Engineer: The target is a tautomerase enzyme from Gammaproteobacteria: MPTLNVSCAPLQPLQRKRLALAFTRQLKALGAETAHCMVFFNPLPQDCVFSAGMPMPIADRDGTPAQFHVRITLSAARDRLAHQALAEGLHACLRRHYPNAFLYLQFEPILPEHVFFSAGAPLINAAHPQGNTDS

The starting nanobody is: QVQLVESGGGMVQPGGSLRLSCAASGFDFEVQVMSWVRRAPGKGPEWVSVITPSGTLTSYADSVEGRFTISRDNAKNTLYLQMNSLKPEDTALYYCARYGVFSDRRFDYWGQGTQVTVSS

Backbone model:
Amino acid sequence: MPTLNVSCAPLQPLQRKRLALAFTRQLKALGAETAHCMVFFNPLPQDCVFSAGMPMPIADRDGTPAQFHVRITLSAARDRLAHQALAEGLHACLRRHYPNAFLYLQFEPILPEHVFFSAGAPLINAAHPQGNTDS
Amino acid sequence: QVQLVESGGGMVQPGGSLRLSCAASGFDFEVQVMSWVRRAPGKGPEWVSVITPSGTLTSYADSVEGRFTISRDNAKNTLYLQMNSLKPEDTALYYCARYGVFSDRRFDYWGQGTQVTVSS
Repeated sequence: MPTLNVSCAPLQPLQRKRLALAFTRQLKALGAETAHCMVFFNPLPQDCVFSAGMPMPIADRDGTPAQFHVRITLSAARDRLAHQALAEGLHACLRRHYPNAFLYLQFEPILPEHVFFSAGAPLINAAHPQGNTDS
Repeated sequence: QVQLVESGGGMVQPGGSLRLSCAASGFDFEVQVMSWVRRAPGKGPEWVSVITPSGTLTSYADSVEGRFTISRDNAKNTLYLQMNSLKPEDTALYYCARYGVFSDRRFDYWGQGTQVTVSS
């Protein structure tokens, strides 16, 4: 279930792969099922981030991301300790490659009954993955 | 394989001090939330303390706050509990436990425990 939405200056494909692997390993180390972990990269154009009404640089002069905005969607059942462990681990992953970048990280709780998916087959509700019938 | 091995228990008089250690192996200790749990004779498990991966957040049960200090050394994969001003009601089997961040159980792995006995 954990879904990470990473907004930052455009990254090269290898940089995205490296971060996605690092984030997924972090989630696995905390016990998450990796088949249910998704990482999205949302590239930001120039002048798309404002703070205090002023445009903020998204990258330094060599194109290195100056900012990372990470939204983490996970089950509402996860508590403050889970959030703290995830935040610390993801921060460490980013610092390893981008030690000077600003990080803004927030958790967005979601209930499994609000999640639906399909792989070309019947629509599945995440709260009832095997029994989405009206009985 | 996950292993948690506690040590440092023993007999001590009321008002005394002990330092418990827990050696961790078989998992990435530095990213885990770790806890101490105790079981007094004839009672169920009682949470004692918890510490976040970096050690920046700690929390204690009301019964031990101000007397016990949890800490960790991530370079040594070791969790600690400094117990001061011990009372007879602190007599228990003390367990090192890993918090289950993505588990249905609050603690997903436990050690065998180390006995602490506080009596004159």

Analyst: All structures and binding effects here are computed predictions rather than measurements.

Engineer: Numbering sequentially along each chain, what does the binder substitution p.Gly100Leu in CDR3 do?

Analyst: Predicted binding is stronger, and this variant becomes the running best. Glycine has no steady contact, whereas leucine packs against target Leu30 and Gly31, probably burying nonpolar surface where a helix ends. Binder Thr52 also gains packing on target Ala85.

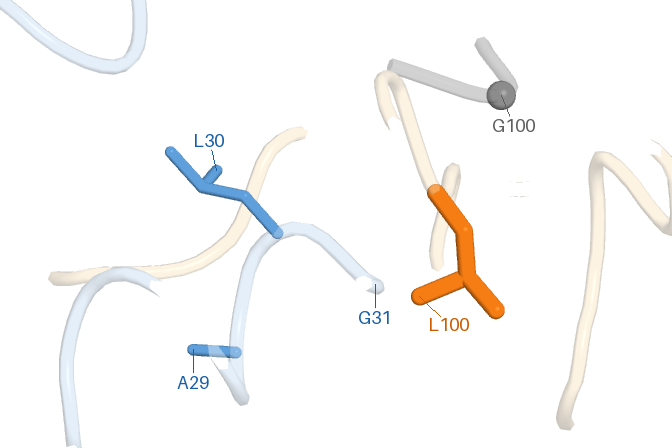
The p.Gly100Leu site, with the old residue gray, the new orange, and target Ala29, Leu30 and Gly31 blue. In every panel, a dashed line is a polar contact in that particular model; only those that persist from model to model count as bonds in the text.

Engineer: What about p.Leu100Trp with p.Gln32Gly in CDR1?

Analyst: The pair is predicted to be deleterious. Tryptophan extends the packing to target Ala29, but glycine gives up glutamine's packing and hydrogen bond there. Binder Val31 also loses its backbone hydrogen bond to target Gln26. These losses may outweigh the larger ring's contribution.

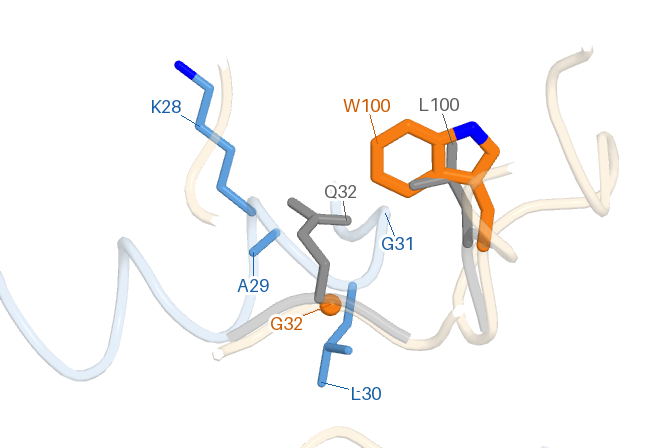
The p.Leu100Trp and p.Gln32Gly substitutions beside target Ala29, Leu30 and Gly31.

Engineer: And p.Val31Ser in CDR1 with p.Ser103Tyr in CDR3?

Analyst: Predicted binding is weaker. Ser31 keeps the backbone hydrogen bond to target Gln26 but lacks valine's packing. Tyr103 only grazes target Gly31 and Arg78, so its bulk seems to offer little compensation.

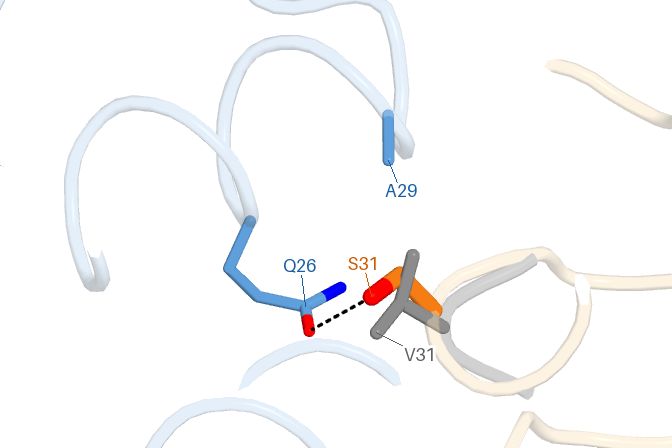
The p.Val31Ser substitution with target Gln26 and Ala29.

Engineer: How does p.Thr56Lys in CDR2 fare with p.Phe102Thr in CDR3?

Analyst: Together they are predicted to destabilize the complex greatly. Phenylalanine nestles among target Leu30, Gly31, Ala32, Leu74, Arg78, Ala82 and Leu86. Threonine adds hydrogen bonds but retains packing only on Leu30, Ala32 and Leu86. Position 56 stays peripheral, so an underfilled hydrophobic pocket is the likelier cause.

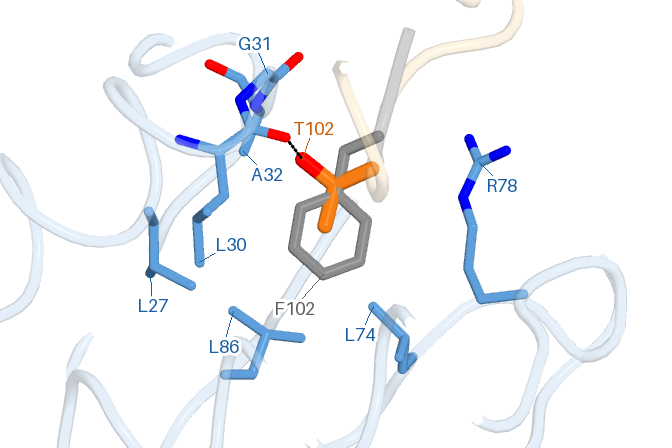
The p.Phe102Thr substitution among target Leu30, Ala32, Leu74, Arg78 and Leu86.

Engineer: What happens with p.Leu57Trp in CDR2 and p.Val101Met in CDR3?

Analyst: Predicted binding is much weaker. Trp57 keeps contact with target Arg80 and Gln84 and adds Leu81. Met101 keeps target Leu30, Leu81 and Ala82, adding Ala85 and a backbone hydrogen bond to Arg78. These contacts do not explain the decline.

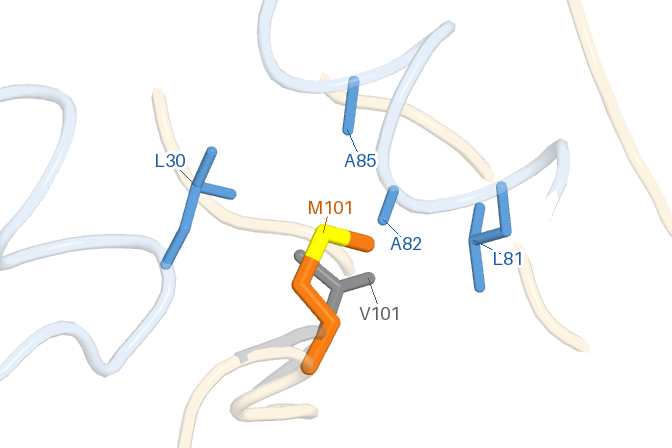
The p.Val101Met substitution with target Leu30, Leu81, Ala82 and Ala85.

Engineer: And p.Tyr99Val with p.Leu100Ile, both in CDR3?

Analyst: This variant is predicted to be strongly deleterious. Val99 loses tyrosine's packing on target Leu81, and Ile100 merely brushes target Leu30 and Gly31. Both new side chains are hydrophobic but branch close to the backbone, suggesting that reach and shape matter here.

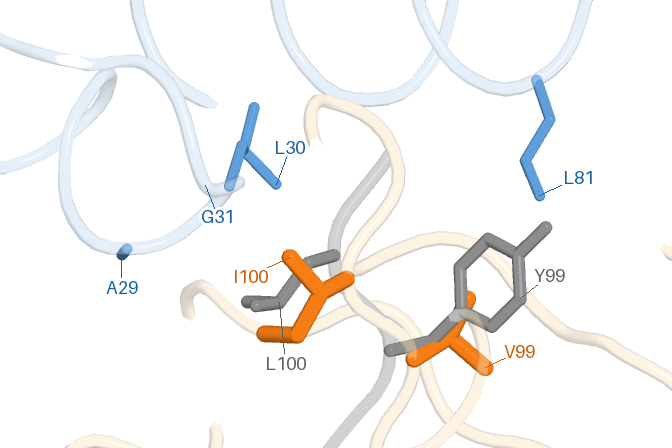
The p.Tyr99Val and p.Leu100Ile substitutions with target Leu30, Gly31 and Leu81.

Engineer: What about p.Thr56Leu with p.Ser103Glu?

Analyst: The combination is predicted to be neutral and is not kept. Leu56 gains packing and a backbone hydrogen bond with target Glu88, and Glu103 rests against target Gly31. Losses may offset this: hydrogen bonds from binder Gln32 to target Ala29 and binder Ser54 to Glu88 disappear, as does binder Phe102's contact with target Leu86.

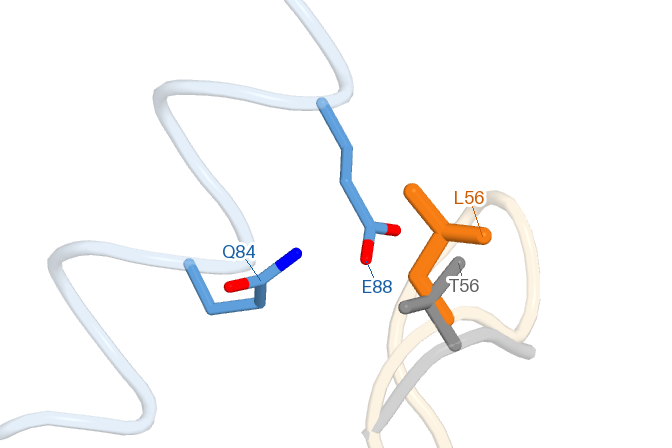
The p.Thr56Leu substitution beside target Gln84 and Glu88.

Engineer: How do p.Tyr99Asn and p.Phe102Tyr fare?

Analyst: Predicted binding is far weaker, with no reliable placement of the binder. Asparagine may forfeit the packing on target Leu81, and tyrosine may bring a hydroxyl into phenylalanine's largely nonpolar pocket, but both explanations are conjecture.

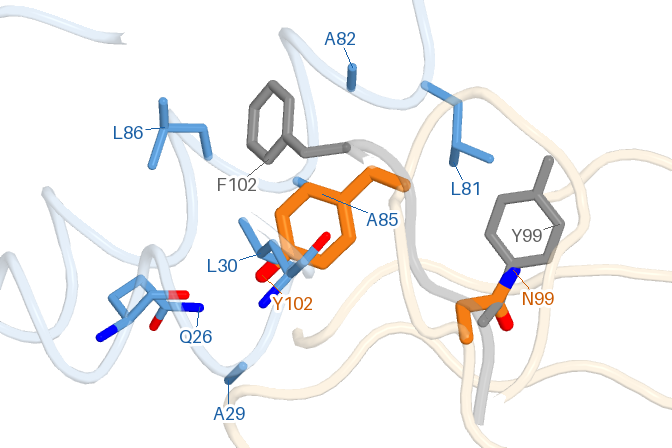
The p.Tyr99Asn and p.Phe102Tyr variant laid onto the earlier design's pose, with target Leu30, Leu81, Ala82 and Leu86.

Engineer: What does p.Val31Asn do alone?

Analyst: Predicted binding is essentially unchanged, so valine stays. Asparagine preserves both the packing and the backbone hydrogen bond with target Gln26, suggesting that this position need not be hydrophobic.

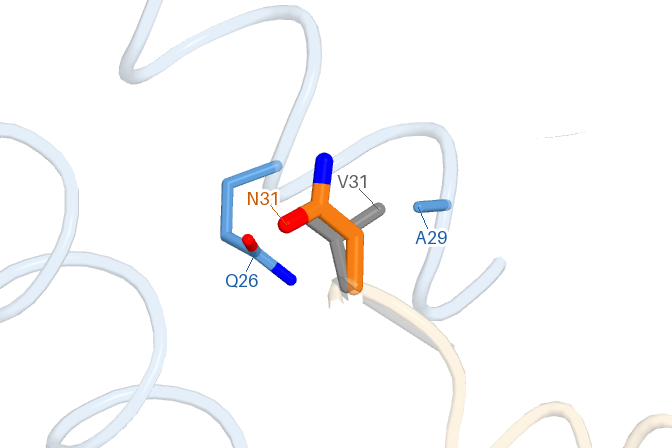
The p.Val31Asn substitution with target Gln26 and Ala29.

Engineer: And p.Phe102Val with p.Ser103Pro?

Analyst: They are predicted to destabilize the complex severely, and the new contacts are uncertain. Valine may be too small to span the pocket between target Leu30 and Leu74, while proline could distort CDR3 by restricting its backbone.

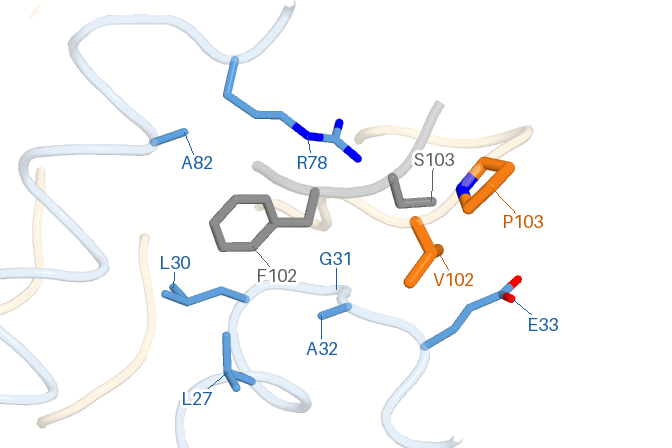
The p.Phe102Val and p.Ser103Pro variant laid onto the earlier design's pose, with target Leu30, Gly31, Ala32 and Arg78.

Engineer: What about p.Gly55Arg in CDR2 with p.Phe102Trp?

Analyst: Predicted binding is much weaker. Tryptophan retains most pocket contacts, reaches target Pro2 and adds hydrogen bonds, while Arg55 finds no steady partner. Elsewhere, binder Val31, Thr52 and Pro53 lose interactions with target Gln26, Gln84 and Ala85, respectively. The larger ring may shift the binder, or replacing glycine may strain CDR2.

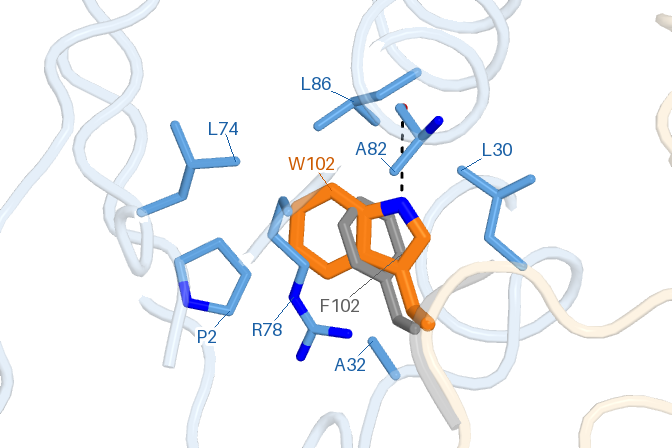
The p.Phe102Trp substitution among target Pro2, Leu30, Leu74, Arg78, Ala82 and Leu86.

Engineer: How does p.Thr52His in CDR2 fare?

Analyst: It is predicted to be strongly deleterious on its own. Threonine packs against target Gln84, Ala85 and Glu88 and hydrogen-bonds to that glutamate. The variant has no dependable pose, but histidine's ring plausibly cannot fit so close to the helix.

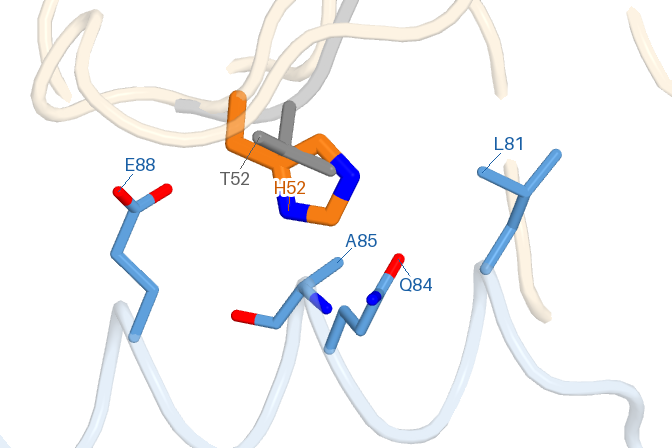
The p.Thr52His substitution with target Leu81, Gln84, Ala85 and Glu88.

Engineer: And p.Glu30Asp in CDR1 with p.Val101Lys?

Analyst: Predicted binding is far weaker. Neither acid at binder position 30 makes steady contact. Lys101 forms a salt bridge with target Asp79 but gives up valine's packing on target Leu30 and Leu81, while binder Val31 and Thr52 lose hydrogen bonds. The charge pair apparently cannot repay those losses.

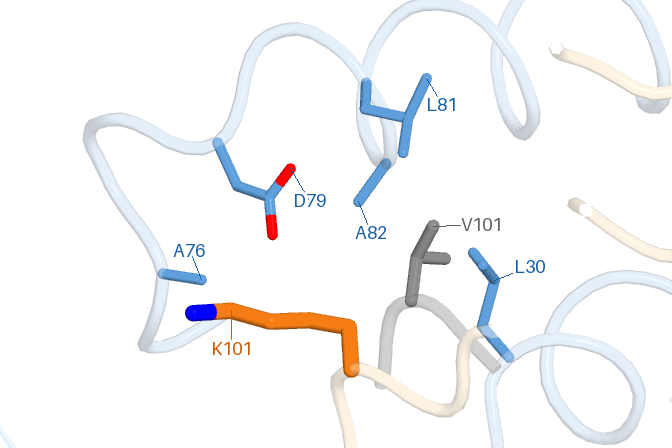
The p.Val101Lys substitution with target Leu30, Asp79, Leu81 and Ala82.

Engineer: What happens with p.Asp28Thr in CDR1 and p.Thr56Gly?

Analyst: The pair is predicted to stabilize the complex, and both join Leu100 in the running best. Thr56 only skims the target, whereas Gly56 hydrogen-bonds to target Glu88 through its backbone. Leucine makes that bond too, but glycine's flexibility may allow it with less disruption. Position 28 has no steady contact either way, though its contribution cannot be excluded.

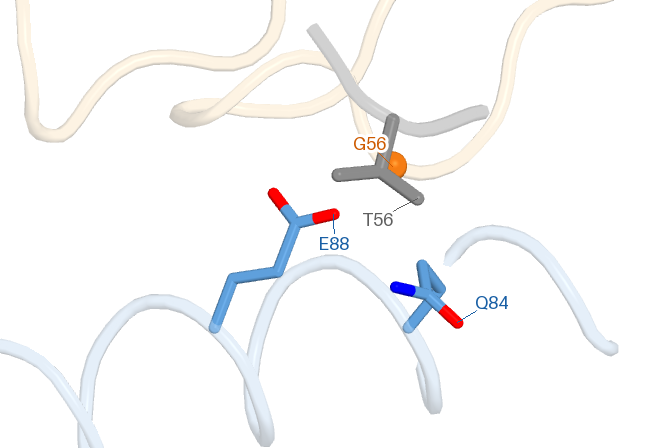
The p.Thr56Gly substitution beside target Gln84 and Glu88.

Engineer: What about p.Thr52Asn with p.Leu100Val?

Analyst: Predicted binding is much weaker than for the new running best, and the binder's placement is unresolved. Asparagine may not reproduce threonine's fit against target Gln84, Ala85 and Glu88, and the shorter valine may fall short of target Gly31.

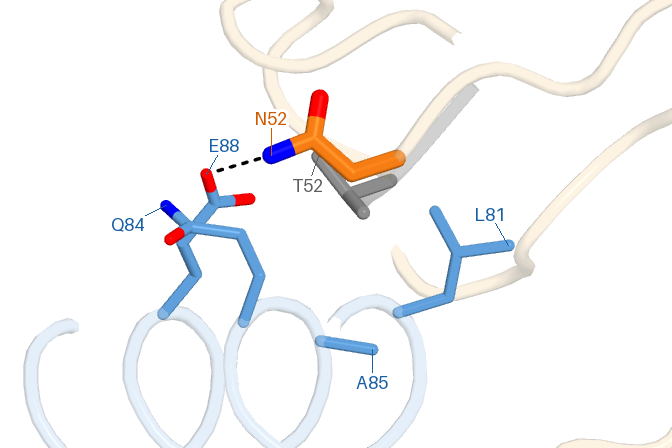
The p.Thr52Asn substitution with target Leu81, Gln84, Ala85 and Glu88.

Engineer: And p.Pro53Leu with p.Ser54Thr, both in CDR2?

Analyst: Together they are predicted to be beneficial, and both are kept. Leu53 retains proline's contact with target Ala85 and adds packing and a backbone hydrogen bond with Glu88, plausibly because leucine has the amide hydrogen that proline lacks. Thr54 preserves serine's interactions with Glu88. Binder Leu57 gains packing on target Leu81, while binder Val31 loses packing on target Gln26. Neither substitution can be credited alone.

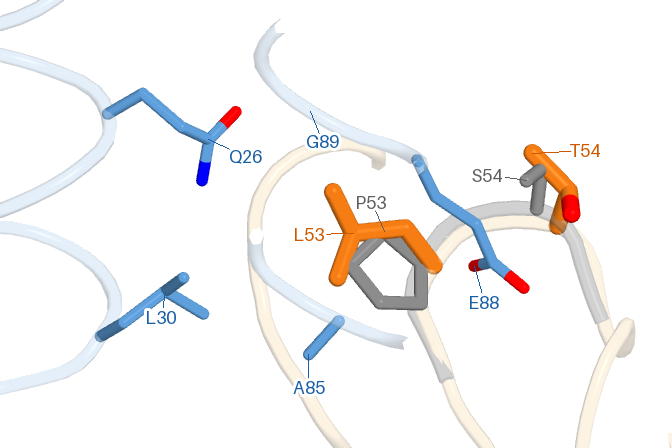
The p.Pro53Leu and p.Ser54Thr substitutions with target Ala85, Glu88 and Gly89.

Engineer: Which design is best overall?

Analyst: It carries p.Asp28Thr, p.Pro53Leu, p.Ser54Thr, p.Thr56Gly and p.Gly100Leu. Its predicted binding is far stronger than the starting design's, with a confidently modelled interface. Its sequence is: QVQLVESGGGMVQPGGSLRLSCAASGFTFEVQVMSWVRRAPGKGPEWVSVITLTGGLTSYADSVEGRFTISRDNAKNTLYLQMNSLKPEDTALYYCARYLVFSDRRFDYWGQGTQVTVSS

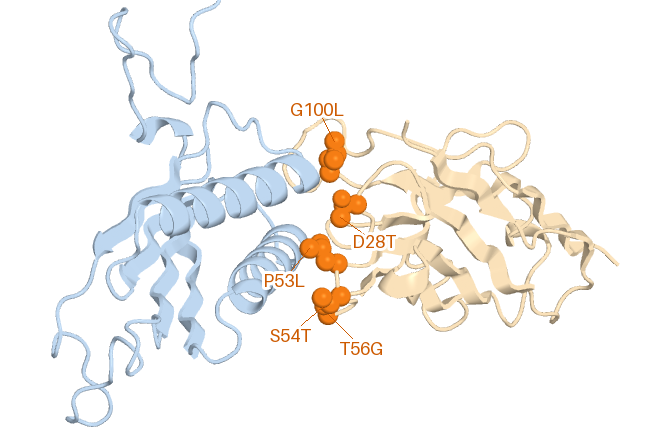
The final complex, with the target pale blue, the binder pale orange and side chains that differ from the start as orange spheres.

Engineer: What does this target want from a binder?

Analyst: The predictions favor a closely fitted, hydrophobic CDR3: phenylalanine at 102 in the pocket lined by target Leu30, Leu74 and Leu86, valine at 101 against target Leu30, Leu81 and Ala82, leucine at 100 over target Leu30 and Gly31, and tyrosine at 99 on target Leu81.

In CDR2, they favor hydrogen-bond donors around target Glu88, namely small hydroxyl side chains at 52 and 54 and backbone amides at 53, 54 and 56, with leucines at 53 and 57 lying along the helix. In CDR1, they favor keeping positions 31 and 32 in touch with target Gln26 and Ala29.

They disfavor histidine at 52 and, judging from paired substitutions, resizing Phe102, putting long or charged residues at 101, or shortening the reach of 99 and 100. Extra polar contacts appear to be a poor trade for well-fitted nonpolar packing.